Engineer: The target is a Uma2 family endonuclease from the Terrabacteria group.

Target sequence: MALLAPRADFYASGLPGAADVLLLVEVADRSARYDREVKLPRYRQAGIREVWLVDLEHDRLLAYRDPASDGYQVVQTVRRGETLTPLSFPDRPVAVSDILP

Starting minibinder: SEEEYEEEVFDKAVDNLLESSKEMVKRGEKNPAIVLVVRKDKKTGEETAYFLYFKIEIPKKADFTIEDIVNQ

The predicted pose of the binder on its target:
């Protein structure tokens, strides 16, 4: 799932760039290692500002922020009973228990 | 089966995430953020991408995926 900056044509005139991606969310059942080792480096290299990994196997969320050449510089792990707030929506804390089944 | 249970848990997490995204994008913005959803069929490997309109609960087909964004 990706939250994109608004455009009236829904990107019909051209693909969104990484700067248009406000939040990228990956849901992983048993693929969390693949998502961290293969997908996440691609998102970082593209400059995706914030990625959430919903790690169903370990019942947690991981937030990756501040992409740099050697990795995401900010990594936050949250579990049930905690909240996670997207950078682009700073007044919208999301309860982890509302996402994890 | 264990596979059916894992699919059910995965689908529930996606639904919960979509509900949370509705709350994120409802902030009094004149033009709210666009939600792109990409689902992969685990049996066939086929990907389907669609936009969500929170004023109108009808999905709109998207002509791109996350891979297209990052591979530009």
């Amino acid at each position: 799932m990706a939250l994109l900056a608004p455009r009236a044509d829904f990107y019909a005139s051209g693909l969104p760039g990484a700067a248009d991606v406000l939040l990228l969310v990956e849901v992983a059942d048993r693929s969390a290692r693949y998502d961290r080792e293969v997908k996440l480096p691609r998102y970082r290299q593209a400059g995706i500002r914030e990625v959430w990994l919903v790690d169903l196997e370990h019942d947690r969320l991981l937030a990756y922020r501040d992409p740099a050449s050697d990795g995401y510089q900010v990594v936050q792990t949250v579990r049930r009973g905690e909240t996670l707030t997207p950078l682009s929506f700073p007044d919208r804390p999301v309860a982890v228990s509302d996402i994890l089944p | 089966s264990e596979e059916e249970y894992e699919e059910e848990v995965f689908d529930k997490a996606v639904d919960n995430l979509l509900e949370s995204s509705k709350e994120m994008v409802k902030r009094g913005e004149k033009n709210p953020a666009i939600v792109l959803v990409v689902r992969k069929d685990k049996k066939t490997g086929e990907e389907t991408a669609y936009f969500l309109y929170f004023k109108i609960e009808i999905p709109k087909k998207a002509d791109f995926t996350i891979e297209d964004i990052v591979n530009q």

Analyst: All structures and binding effects here are computed estimates, which only experiments could confirm.

Engineer: What does M24V/Q72N do to the binder?

Analyst: It underperforms the starting design, our first reference, by a wide margin in silico, and cannot be placed reliably on the target. In the reference, M24 on the first helix reaches target P86, F89 and V94, while terminal Q72 hydrogen-bonds to the backbone of target P16. Both replacements are shorter and may fall short of those partners.

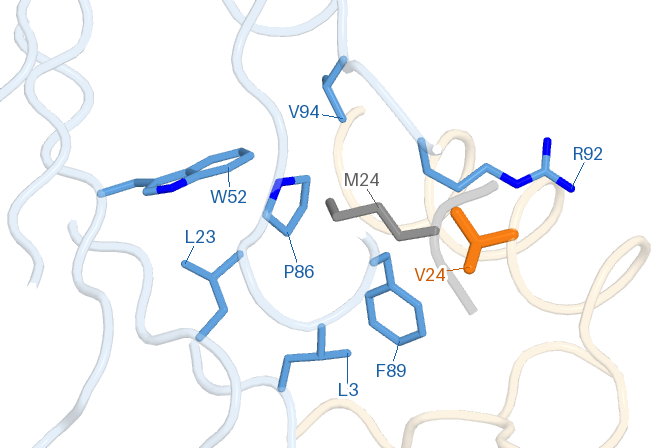
M24V near target P86, F89 and V94, with the old side chain gray, the new one orange and target residues blue. Only one of the repeated predictions is pictured each time, with dashes for its possible hydrogen bonds; the text goes by what most predictions agree on, which may be fewer bonds.

Engineer: And L17I/E23D, both in the first helix?

Analyst: It performs on a par with the reference, which stays. Isoleucine keeps the leucine's hydrophobic contacts with target M1, V25 and I99 and adds V54. Binder E23 only grazes target R92, whereas D23 makes a backbone hydrogen bond with it, to no net benefit.

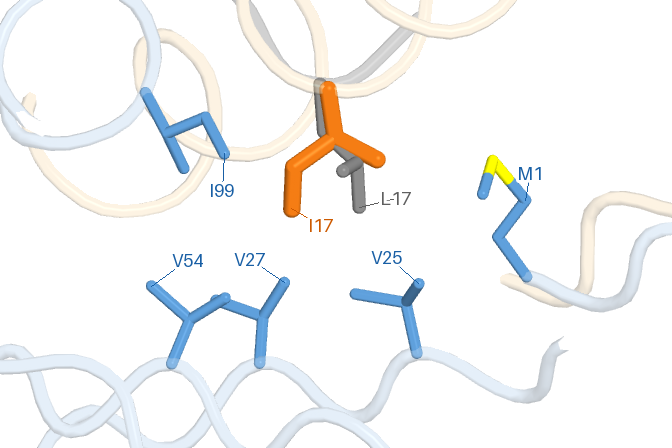
L17I among target M1, V25, V54 and I99.

Engineer: What about L17H/E23Y at the same positions?

Analyst: That mutant badly underperforms in silico, with no dependable binding mode. Polar histidine plausibly suits the greasy target patch less well than leucine or isoleucine, though the bulky tyrosine could also contribute.

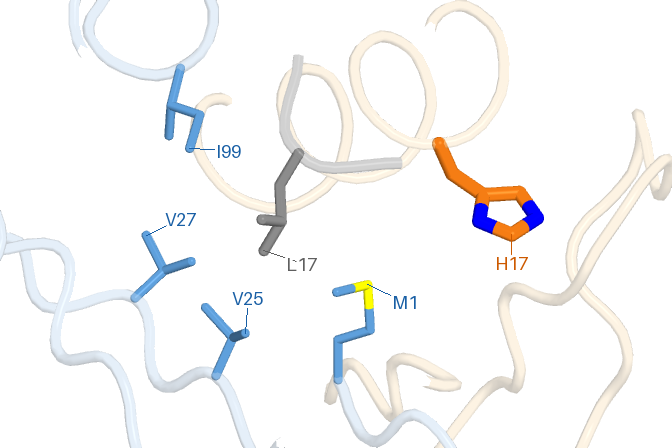
L17H, laid onto the reference pose, with target M1, V25 and I99.

Engineer: How does I69W/Q72I fare?

Analyst: It underperforms heavily, and its placement is uncertain. Binder I69, in the second helix, rests against target P16 and V21, where tryptophan may be too large. Isoleucine at 72 also lacks the amide that hydrogen-bonds to target P16.

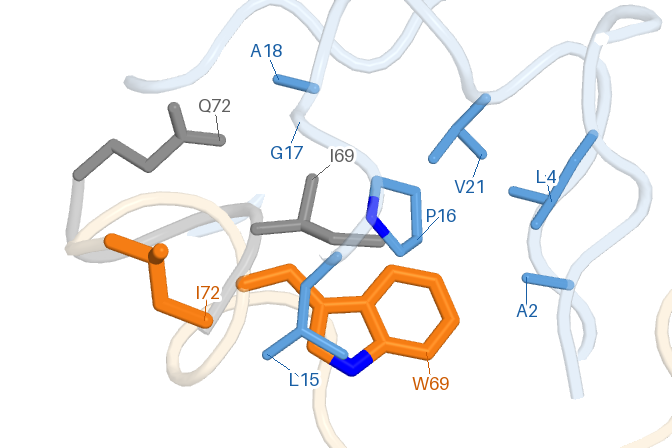
I69W/Q72I beside target L15, P16 and V21.

Engineer: Suppose we take F10V/A33I.

Analyst: It underperforms in silico, and no trustworthy complex emerges. Binder F10 lies against target V27, D29 and L56, a surface valine would cover less fully. Binder A33, in a loop, just brushes target L4, P6, L22 and F89, so isoleucine might crowd them.

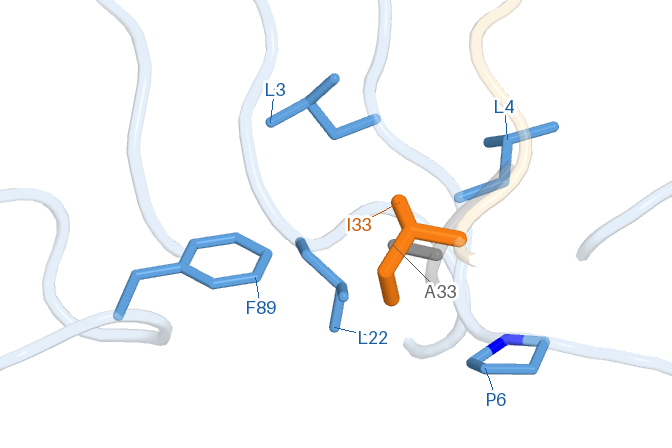
A33I near target L4, P6, L22 and F89.

Engineer: And A33L/I69W?

Analyst: This one underperforms severely, without a credible docking position. Both mutations add bulk against the target. A second large loss with tryptophan makes crowding at binder position 69 plausible, but it has a partner mutation each time.

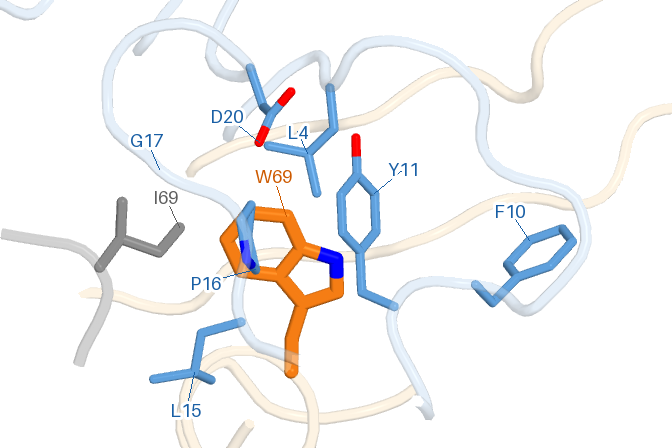
I69W, superimposed on the reference pose, near target L15, P16 and G17.

Engineer: What happens with V9A/P32N?

Analyst: It comes out level in silico, so the reference stands. Alanine largely gives up the valine's contacts with target L56 and P101. The loop asparagine lightly touches target P6, as proline does, plus L22 and F89, and binder V25 gains target L3. These small changes may offset one another.

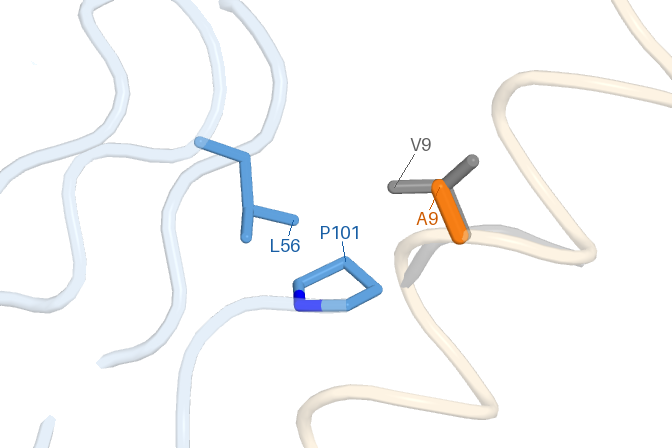
V9A beside target L56 and P101.

Engineer: Where does L18Q/F64L land?

Analyst: It underperforms sharply, and the modelled complex is unreliable. Binder L18 hardly meets target M1, but the F64 ring sits among target L4, Y11, L15 and P16. Leucine may fill that space poorly, or glutamine may unsettle the binder's helix packing.

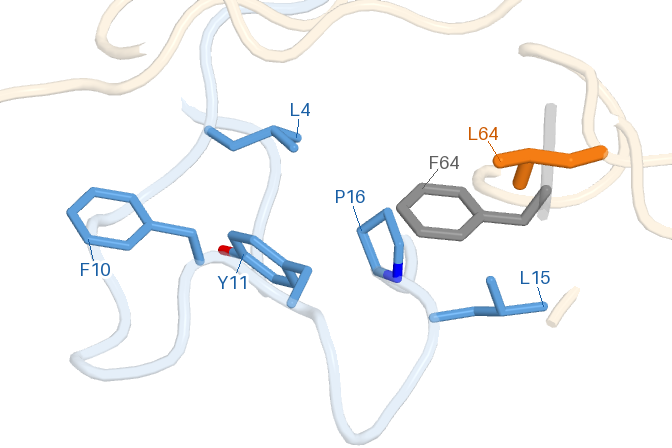
F64L among target L4, Y11, L15 and P16.

Engineer: How about N16Q/I66T?

Analyst: In silico it underperforms by a long way, leaving its position in doubt. Binder N16 touches target D98 and hydrogen-bonds to the I99 backbone, a geometry that longer glutamine might upset. Threonine at 66 would put a hydroxyl where isoleucine meets hydrophobic target L24 and Y43.

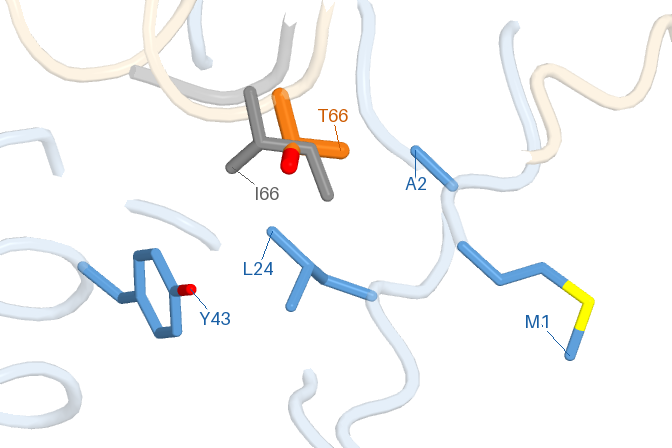
I66T near target L24 and Y43.

Engineer: What do we get from E6D/L36I?

Analyst: The mutant greatly underperforms, with no well-defined arrangement on the target. Binder E6 forms a salt bridge with target R30 close to acidic D29, and aspartate has less reach. Binder L36 pairs its strand backbone with target A2, which isoleucine should also allow, so the contacts don't readily explain so large a drop.

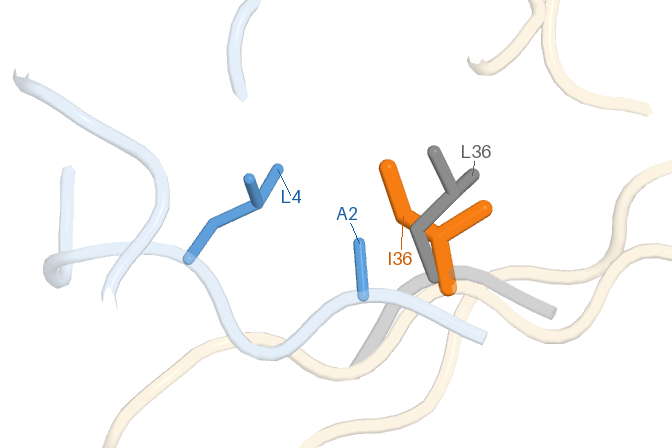
L36I alongside target A2 and L4.

Engineer: What is the result for N16I/E19D?

Analyst: It outperforms by a wide margin in silico and becomes the reference. Binder position 16 trades its hydrogen bond for hydrophobic contact with target V94 and I99, while D19 skims target R92, where E19 has no lasting contact. The helix's other contacts shift too: binder Y5 gains hydrogen bonds to target R80 and the P101 backbone, and binder E6 loses its salt bridge. Better burial of isoleucine is a likely contributor, though it isn't isolated.

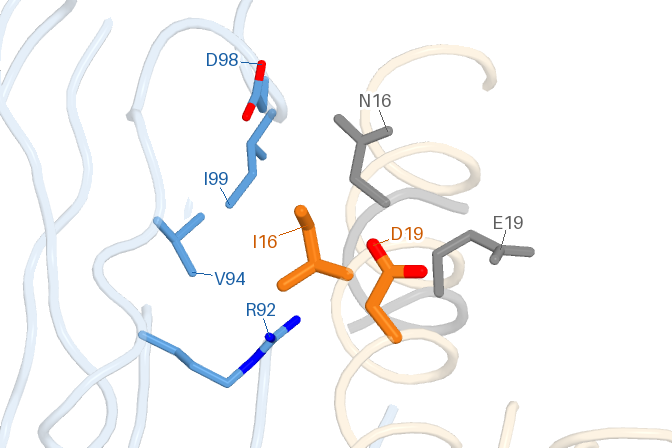
N16I/E19D near target R92, V94 and I99, with the old binder laid onto the new pose.

Engineer: Building on that, what does I34P/I58P do?

Analyst: It outperforms in silico and is carried forward. Binder P34 preserves the backbone hydrogen bond to target L4 and the contact with Y11, and now leans on L4, while binder P32 picks up target F10. Position 58 has no persistent target contact either way. The prolines may stiffen their loops in a useful shape.

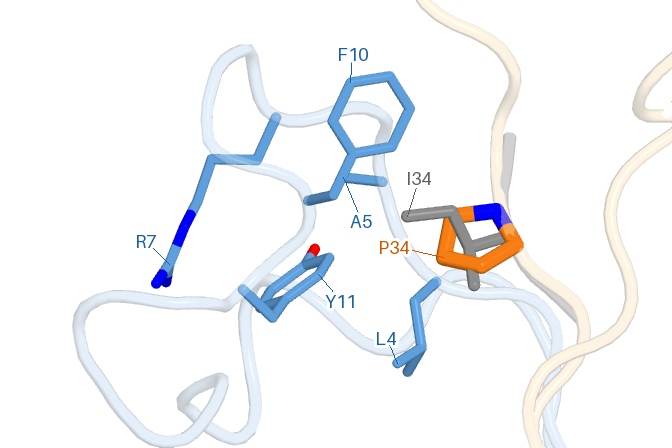
I34P beside target L4, F10 and Y11.

Engineer: And E2K/S20F?

Analyst: It ties with the reference and isn't kept. Binder S20 touches target F89 and hydrogen-bonds to R92, whereas phenylalanine spreads across P86, F89, R92 and V94. Lysine at 2 forfeits the salt bridge to target R30, which might cancel a gain from the ring.

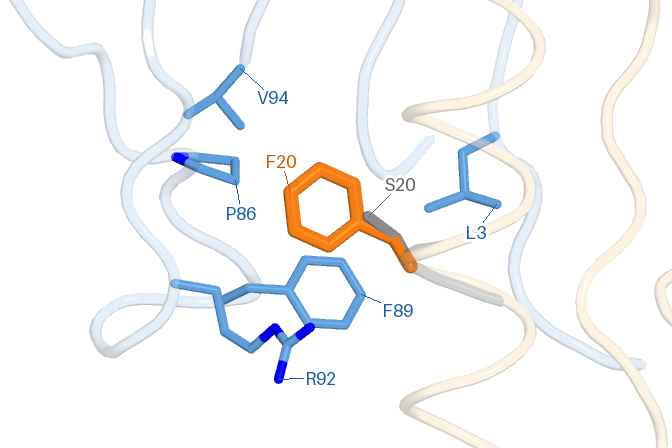
S20F among target P86, F89, R92 and V94.

Engineer: What if the pair is E8K/S20F?

Analyst: There is no appreciable change in silico, and the reference holds. Binder F20 makes the same contacts, and K8 touches target P101 just as E8 does. As in the previous mutant, binder K12 loses target D98. The ring's extra contacts evidently don't guarantee a gain.

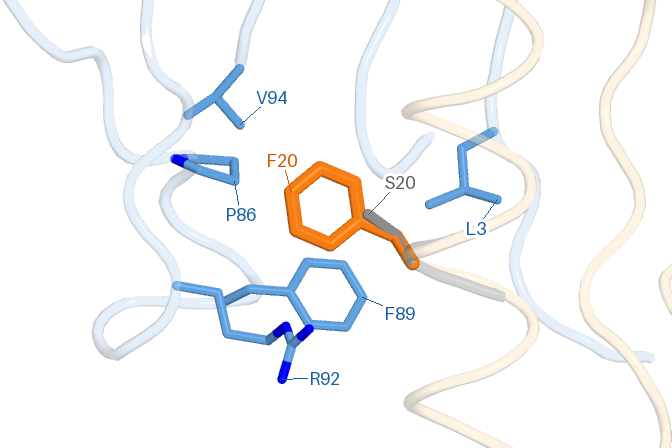
S20F, from the E8K/S20F mutant, near target P86, F89 and V94.

Engineer: And S20F/A33V?

Analyst: This combination outperforms and takes over as the reference. Binder F20 covers the same patch, and V33 meets target P6 as alanine does. Nearby, binder N31 gains target P6, binder P32 forms a backbone hydrogen bond with target R7, and binder E23 reaches target F89, although binder E67 loses its salt bridge to target R42. Valine may seat the loop better, alone or together with the ring.

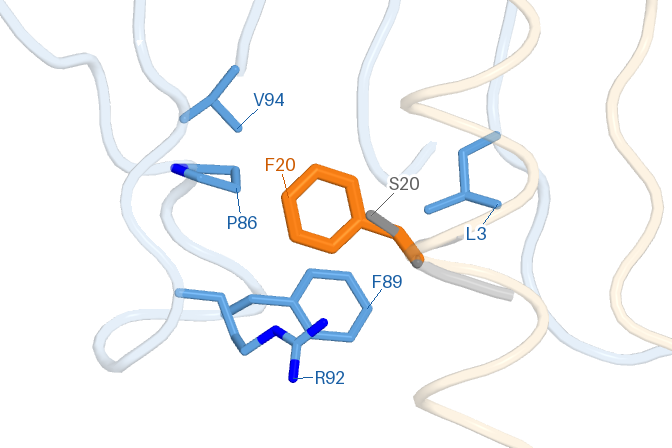
S20F, from the S20F/A33V mutant, with target P86, F89, R92 and V94.

Engineer: How does V33A/F64V compare?

Analyst: It underperforms in silico. Of the target's Y11, L15 and P16, which binder F64 touches, valine keeps only P16. Binder A33 still meets target P6, but the contacts just gained by binder E23, N31 and P32 disappear. That fits a role for V33, although losing the ring could also explain the decline.

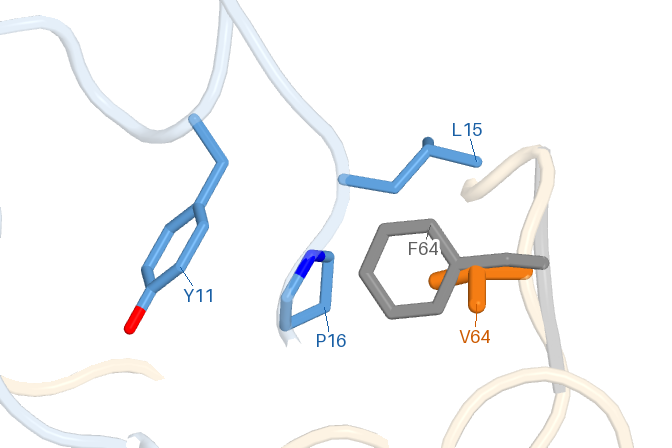
F64V beside target Y11, L15 and P16.

Engineer: What about V14I/F51Y?

Analyst: It underperforms the reference. Binder position 14 still touches target M1, and strand position 51 still touches target F10, so the direct contacts explain little. Binder P32 loses its hold on target R7 and A8, suggesting that the added bulk or hydroxyl disturbs that loop.

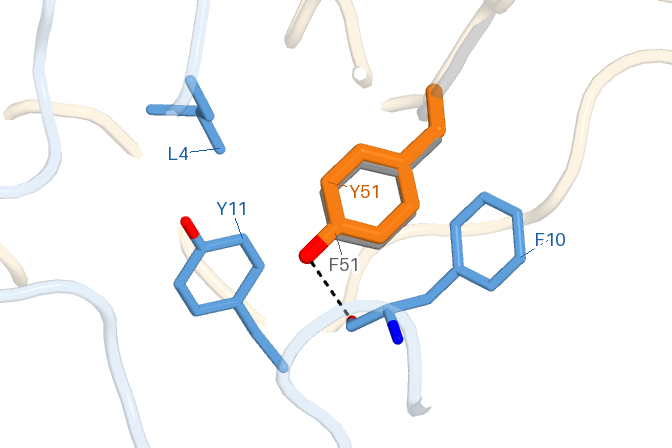
F51Y near target L4, F10 and Y11.

Engineer: And Y5A/F51E?

Analyst: It underperforms markedly in silico. Alanine abandons the tyrosine's hydrogen bonds to target R80 and P101, and binder V9 and K12 also lose contacts with the target's C-terminal end. Glutamate at 51 scarcely reaches target F10, replacing ring contact with a charge. Either loss could matter.

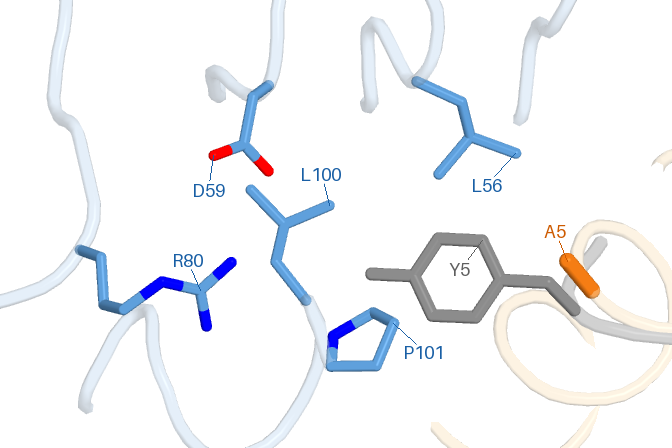
Y5A near target R80, L100 and P101.

Engineer: Which design comes out best overall?

Analyst: The one carrying N16I/E19D/S20F/A33V/I34P/I58P, which far outperforms the start in silico and has a confidently predicted interface.

Final sequence: SEEEYEEEVFDKAVDILLDFSKEMVKRGEKNPVPVLVVRKDKKTGEETAYFLYFKIEPPKKADFTIEDIVNQ

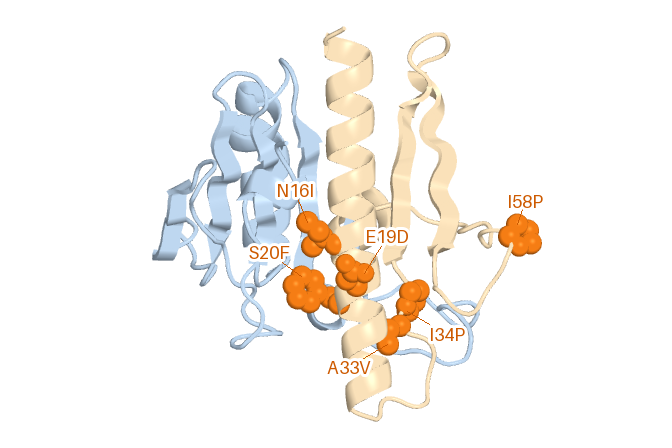
The final complex, with the target pale blue, the binder pale orange and side chains that differ from the start as orange spheres.

Engineer: So what does this target want from a binder?

Analyst: The predictions favor a hydrophobic face on the first helix: I16 against target V94 and I99, leucine or isoleucine at 17 by target M1 and V25, and F20 and M24 around target F89. At its edges, binder Y5 hydrogen-bonds to target R80 and P101, and binder E2 pairs with target R30.

They also favor backbone pairing from binder P32, P34 and L36 to target R7, L4 and A2, with valine at 33. Phenylalanine is preferred at binder positions 51 and 64, facing target F10 and the Y11, L15 and P16 patch respectively. On the second helix, aliphatic I66, I69 and V70 cover target L24, V21 and Y43.

The predictions argue against polar groups at binder positions 17, 51 and 66, tryptophan at 69, leucine or isoleucine at 33, and smaller side chains at 5, 10, 24, 64 and 72. Since the mutations come in pairs, each single-position preference remains an inference.